# Shaping a minibinder against a TetR family regulator

The target is a TetR family transcriptional regulator from Eubacteriales, possibly a single domain of it.

Target sequence: MAENKKKELIQKTYEILKDVGPEDTKIRTIASKANCTSTVIYRHFNDLDHLLLFASIKFLEDYMVDLQKIFNSNMNALDMGVLMWESFSKYAFQNIHVFETLFWGKYKENLGDTIFEYYQLFPDEWIHSDGLSASVFFNDDLQGRNRIMLRRAASTGYFTFDDAMLLSDLECCLFHGVLMEYKDVYRQPGMAEEGHERFMKMLDSLIVRYRIK

Starting binder, 67 residues: DLADEALKALLYLAMKLGNPELYREILEVKANAPIMSESELYASIDRLYYKVKKAMEEKREEKRRRR

The predicted pose of the binder on its target:
């Protein structure tokens, strides 16, 4: 009943987001595609940005799969953290406005709770990760996600704890800065890969500067 | 092992309860289990079990009152 309409609204919005970014998605287009009024949409969501957050979560599926593979490996915490960034950056540069909605949008502080609610509504889409990868994935913010791996890298001797906490913030600011430089061009051939590679080069240089082993 | 199976069961129950804070708390214990002492791990599992049991009782009472 009400849950079925909420699920339909999320699914129809995701279909629209595959064709246009959240910056060009209109409430009227969603209402038309779901065969309802905007009033019905607002019964289920606080505003358009709230619905866009839910619909954007599906864009994290490949990242979640990669996280599970990375954390089931035998590599050290520093290399895991780098691969975590590599996966995140690759997908983010392919869909910059979607990732901005997820991590820097109006509802960014609700992301972890919204991911949880999403998989309550769509339990068959959940890959049943339950270890470190799930702990990262359900975190509320990007800095918190990054701190998990940097704290582990520090505890195994790659950084001091103070430097690891500083790096957590520096890496997130660096990523967002590079991401926004490409926000208007990433759909052009080669530009998403260029932005991703530029970030990864700068990240590697930053890590080399701070690592102590 | 028994601790890992207990934590998986608690995660399942927290998901069914719709309790994201409890779900994340259980995930954190499961992620840290390899670096916890056995006594710390089982104490954490006992605490989480009590929280999940209490949340299930509260949800059952809420459902009964709605009917």
């Amino acid at each position: 009943m009400a849950e079925n309409k909420k699920k339909e609204l999320i699914q129809k919005t995701y279909e629209i987001l595959k064709d246009v970014g959240p910056e060009d998605t209109k409430i009227r287009t969603i209402a038309s595609k779901a065969n309802c009024t905007s009033t019905v949409i607002y019964r289920h969501f606080n505003d358009l940005d709230h619905l866009l957050l839910f619909a954007s979560i599906k864009f994290l599926e490949d990242y979640m799969v990669d996280l599970q593979k990375i954390f089931n490996s035998n590599m050290n915490a520093l290399d895991m953290g780098v691969l975590m960034w590599e996966s995140f950056s690759k997908y983010a540069f392919q869909n910059i406005h979607v990732f901005e909605t997820l991590f820097w949008g109006k509802y960014k502080e609700n992301l972890g709770d919204t991911i949880f609610e999403y998989y309550q509504l769509f339990p068959d889409e959940w890959i049943h990760s339950d270890g470190l990868s799930a702990s990262v994935f359900f975190n509320d913010d990007l800095q918190g996600r990054n701190r998990i791996m940097l704290r582990r890298a520090a505890s195994t001797g790659y950084f001091t704890f103070d430097d690891a906490m500083l790096l957590s913030d520096l890496e997130c600011c660096l990523f967002h800065g590079v991401l926004m430089e490409y926000k208007d061009v990433y759909r052009q051939p080669g530009m998403a890969e260029e932005g991703h590679e530029r970030f990864m080069k700068m990240l590697d240089s930053l890590i080399v500067r701070y690592r102590i082993k | 092992d028994l601790a890992d199976e207990a934590l998986k069961a608690l995660l399942y129950l927290a998901m069914k309860l719709g309790n994201p804070e409890l779900y994340r708390e259980i995930l954190e214990v499961k992620a840290n289990a390899p670096i916890m002492s056995e006594s710390e791990l089982y104490a954490s599992i006992d605490r989480l079990y009590y929280k999940v049991k209490k949340a299930m009782e509260e949800k059952r009472e809420e459902k009964r009152r709605r009917r």

The site on the target includes a helical stretch bearing D113, F116, Y119 and Q120, and a loop with W126, H128, S129 and D130. Further helical surface runs from G131 to F138 and from I148 to S155.

All structures and outcomes here are computed rather than measured, with each effect judged by comparing predicted interfaces. Every mutant is built from and compared with the incumbent, the best design so far. The starting binder cannot be placed reliably on the target, so its contacts are unknown.

## The binder's first and second helices

What happens with Y23F, which removes a hydroxyl from binder helix 2?

Result: Predicted affinity decreases. The binder's placement stays uncertain, so no contact explains the loss.

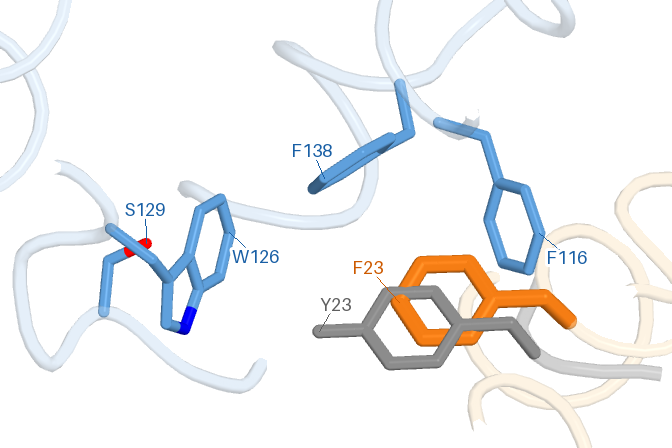
Y23F, with the old side chain in gray, the new one in orange, and target residues F116, W126, S129 and F138 in blue. Here and below, any dashes link polar atoms that lie close in one sampled model; the text goes by what most predictions agree on, which may be fewer bonds.

How does M15R, a charged replacement for a methionine in binder helix 1, fare?

Result: The swap is predicted to be damaging. The position may prefer a nonpolar side chain, but there is no dependable structure to check.

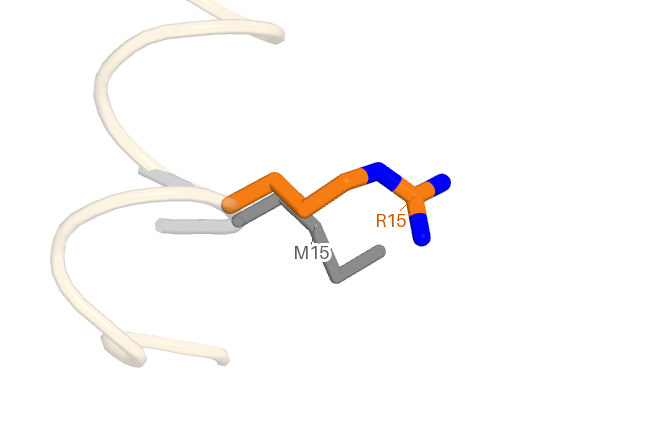
M15R, with the old binder overlaid on the new pose and no target residue near enough to draw.

What does L27M do by trading a branched side chain for a flexible one in binder helix 2?

Result: It is computed to be unfavorable. The binding mode remains unresolved, though with both residues hydrophobic, shape may matter.

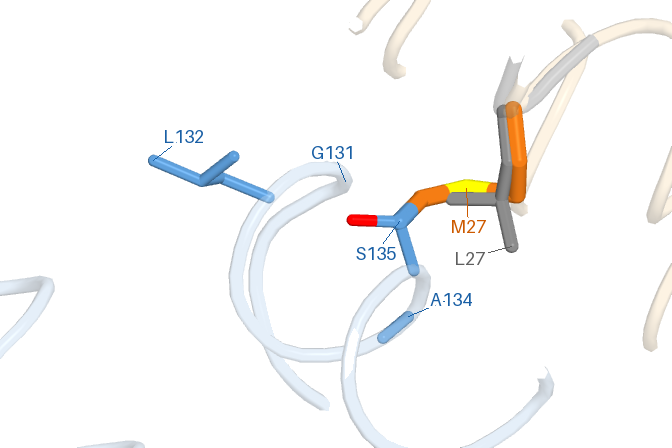
L27M in overlaid binders, beside target G131, L132, A134 and S135.

How does binder helix 2 respond to P20L, which replaces a rigid proline with leucine?

Result: The mutant's predicted affinity decreases. It finds no definite position on the target, and the cause is unclear.

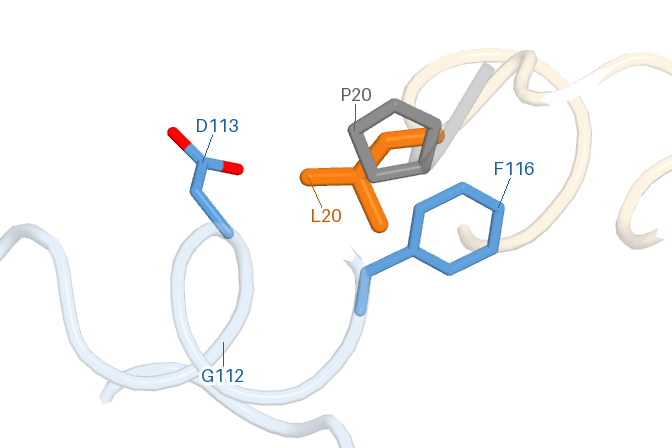
P20L near target G112, D113 and F116.

What follows from K8L, which turns a positive side chain on binder helix 1 into a hydrophobic one?

Result: This change is computed to be unfavorable, with no trustworthy contacts to show why.

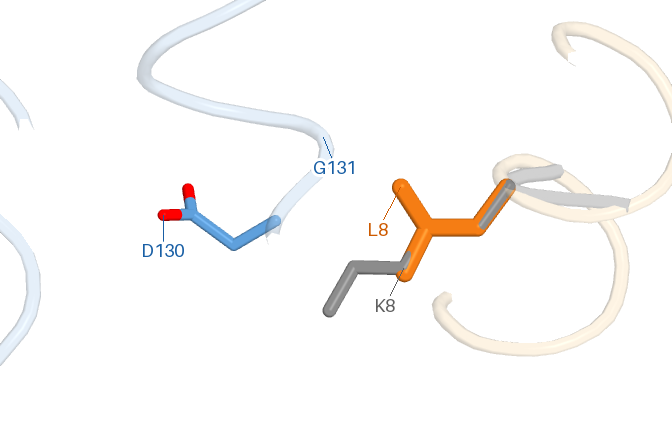
K8L in overlaid binders, with target D130 and G131.

What about Y23D, which exchanges an aromatic ring on binder helix 2 for a short acid?

Result: It is predicted to be damaging, and the placement is still doubtful. Since phenylalanine also loses here, tyrosine's ring and hydroxyl may both be useful.

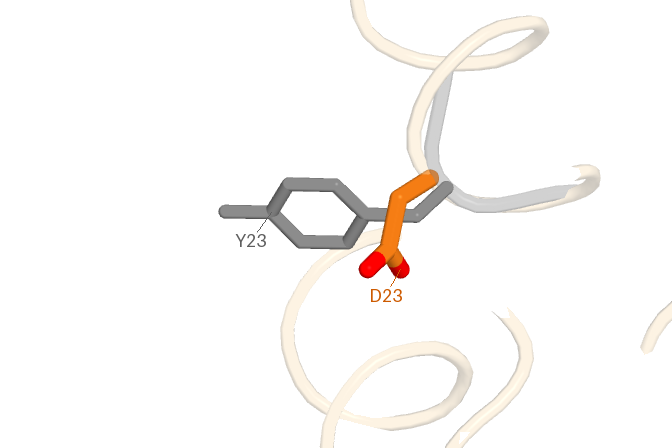
Y23D in overlaid binders, with no target residues drawn.

What is the effect of P20I, which puts a beta-branched side chain in place of the proline in binder helix 2?

Result: The swap is predicted to be tolerated, with no real gain, so the starting binder remains the incumbent. This mutant does settle into a defined position, with I20 resting against target D113 and F116. Isoleucine plausibly suits the phenylalanine ring, but that contact does not translate into an advantage.

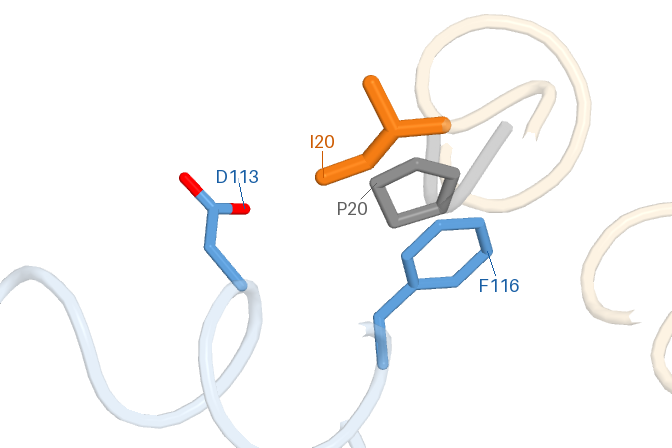
P20I beside target D113 and F116.

How does R24L, removing a positive charge from binder helix 2, compare?

Result: Predicted affinity decreases. The charge may be useful, but the modelled complex is too uncertain to supply a reason.

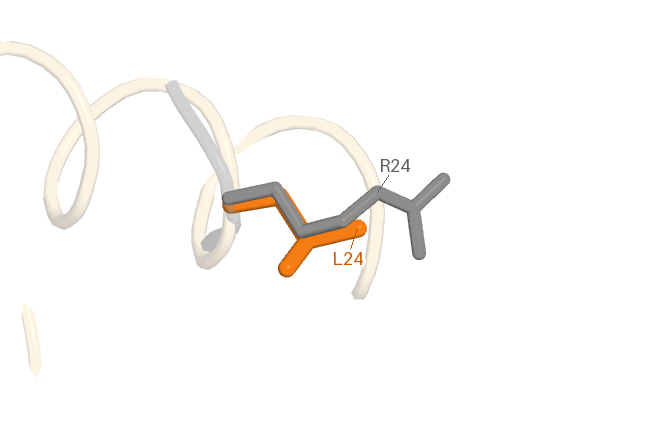
R24L in overlaid binders, with no target residue close enough to show.

## The target surface around G131 and F138

What comes of K30Y, which replaces a lysine farther along binder helix 2 with an aromatic residue?

Result: Predicted affinity increases greatly, and this mutant becomes the incumbent. The binder now has a well-defined position. Y30 lies against target G131 and L132 and forms a backbone hydrogen bond with target R152. Glycine has no side chain, so it may leave an open patch for the ring to cover. Removing a positive charge near R152 could also help, and this mutant alone cannot separate the two explanations.

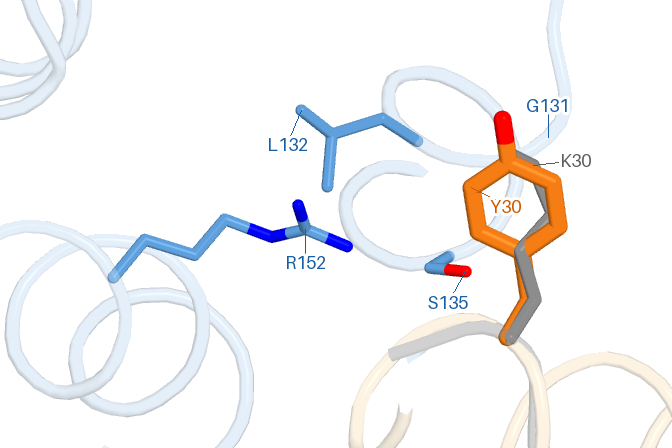
K30Y in overlaid binders, with target G131, L132, S135 and R152.

In the new incumbent, L27 on binder helix 2 touches target A134, S135 and F138 and shares a backbone hydrogen bond with S135. What does L27F do?

Result: It is computed to be strongly unfavorable, and the binder can no longer be placed reliably. A rigid phenyl ring is probably too bulky for this spot. Methionine also loses in the starting binder, which suggests that leucine's particular shape matters beyond its hydrophobicity.

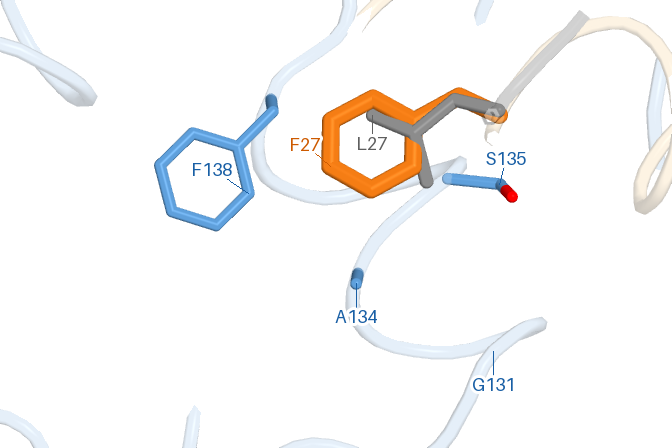
L27F next to target G131, A134, S135 and F138.

M15 on binder helix 1 nestles among target F116, W126 and F138, with a backbone hydrogen bond to target Q120. How does M15H fare?

Result: Predicted affinity decreases sharply, and the defined binding mode disappears. Methionine is flexible and nonpolar, well suited to the space between aromatic rings. Histidine is stiffer and more polar, and like the arginine tried earlier, it is probably costly to bury there.

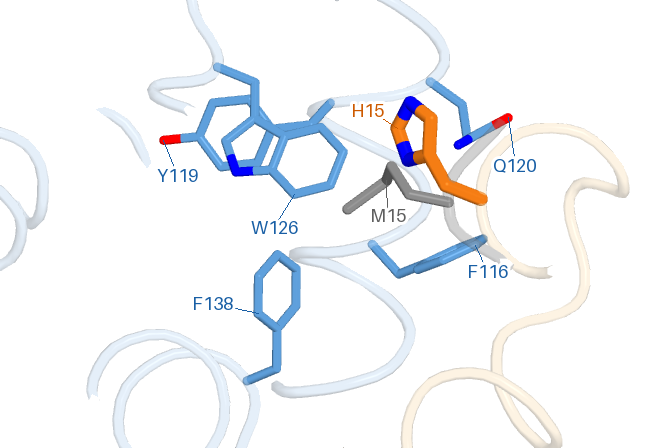
M15H among target F116, Y119, Q120, W126 and F138.

Y30 on binder helix 2 covers target G131 and L132 and has its backbone hydrogen bond to target R152. What happens with Y30S, which keeps a hydroxyl on a much smaller side chain?

Result: The swap is predicted to be highly advantageous, and the serine mutant takes over as the incumbent. S30 touches only target G131. Elsewhere, binder K8 gains contacts with target H128 and S129, including a backbone hydrogen bond to H128, while binder L27 loses its hydrogen bond to target S135.

A small residue may let the binder shift so that helix 1 meets the target loop more closely. Tyrosine's extra contacts are evidently dispensable in the prediction. Since both tyrosine and serine improve on lysine, part of the earlier gain may come from losing the charge.

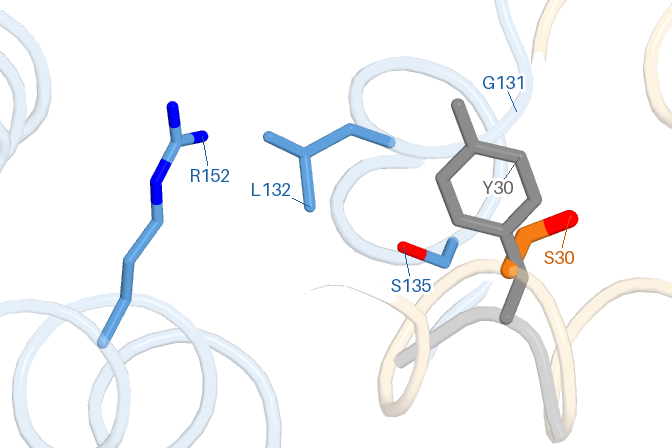
Y30S with target G131, L132, S135 and R152.

## The edges of the interface

P34, in the binder loop after helix 2, leans on target R152. What is the effect of P34Y?

Result: Predicted affinity is essentially unchanged, and the incumbent keeps its proline. Y34 retains the contact with R152 and also reaches target S155. The added contact may be too exposed to contribute much, or it may be offset by the loss of proline's rigidity.

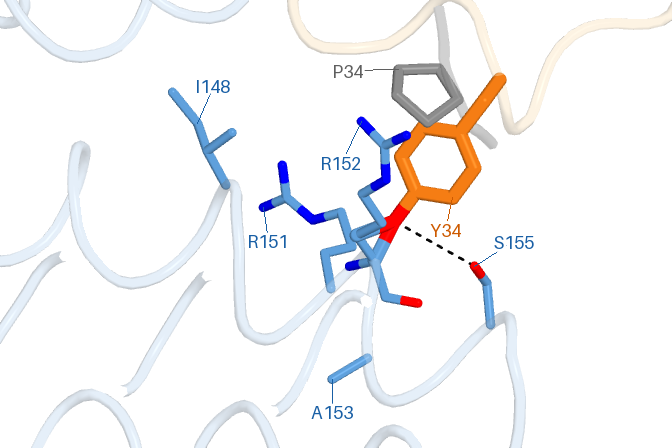
P34Y near target I148, R151, R152, A153 and S155.

K8 on binder helix 1 runs along target H128, S129 and D130 and makes a backbone hydrogen bond with H128. How does K8F compare?

Result: This mutant is computed to be very unfavorable. F8 still touches those loop residues and adds target W126, but the hydrogen bond is gone, and binder Y12 loses its contact with H128. This polar stretch of the loop probably suits a flexible, positive side chain, especially beside the acidic D130. The earlier loss with leucine fits that reading.

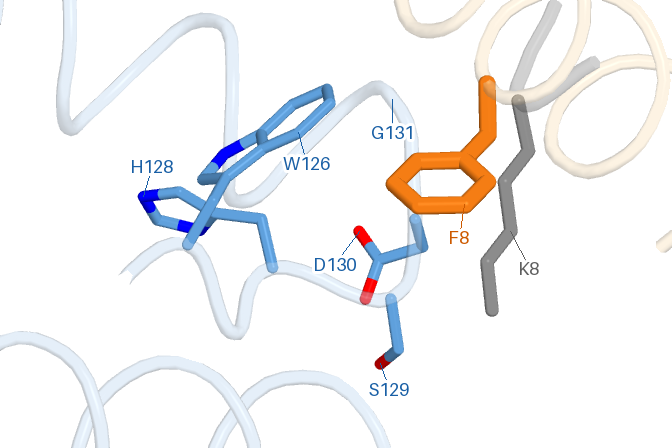
K8F against target W126, H128, S129, D130 and G131.

P20 on binder helix 2 now contacts target F116. What does P20L do in the binder that carries S30?

Result: It is predicted to be damaging, as it is in the starting binder, so proline stays. L20 touches both D113 and F116 on the target. Isoleucine reaches the same pair and is tolerated in the starting binder, so these contacts do not explain the loss. Leucine's shape may simply fit this part of the helix less well.

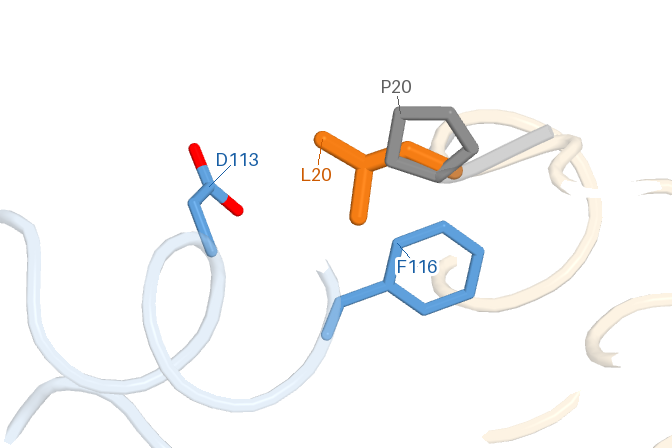
P20L beside target D113 and F116.

## The whole interface

The best design overall is the Y30S mutant. It differs from the starting binder only by K30S, reached by way of tyrosine. Its predicted affinity is far higher than at the start, and its modelled interface is well defined.

Final sequence: DLADEALKALLYLAMKLGNPELYREILEVSANAPIMSESELYASIDRLYYKVKKAMEEKREEKRRRR

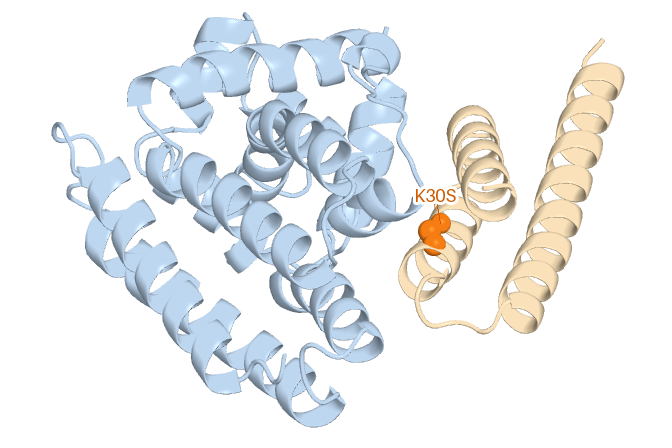
The final complex, with the target in pale blue, the binder in pale orange and the changed side chain, S30, as orange spheres.

The predictions favor a binder that covers the target's aromatic patch with well-fitted, largely nonpolar side chains. Binder M15 sits among target F116, Y119, W126 and F138, with a backbone hydrogen bond to Q120. Binder Y23 meets target F116 and F138, and binder L27 fits against target A134, S135 and F138. Methionine, tyrosine and leucine each outperform the alternatives tried at their positions. At binder position 30, facing target G131, a small uncharged serine does best.

Around that core, the predictions favor positive side chains near the target's acids. Binder K8 lies along the target loop from H128 to D130, and binder R24 forms a salt bridge with target D113, which may explain the loss with R24L. Binder Y12 adds contacts with target W126 and H128. Binder P20, A31, P34 and I35 complete the interface against target F116, I148, R152 and R151, respectively.

The swaps to avoid, by these predictions, are polar or charged residues at binder position 15, loss of the tyrosine at 23, a bulkier or unbranched residue at 27, lysine at 30, leucine at 20, and hydrophobic replacements for K8 or R24. Touching more of the target is not enough to raise predicted affinity, and a smaller side chain can do better when the rest of the binder gains contacts along with it.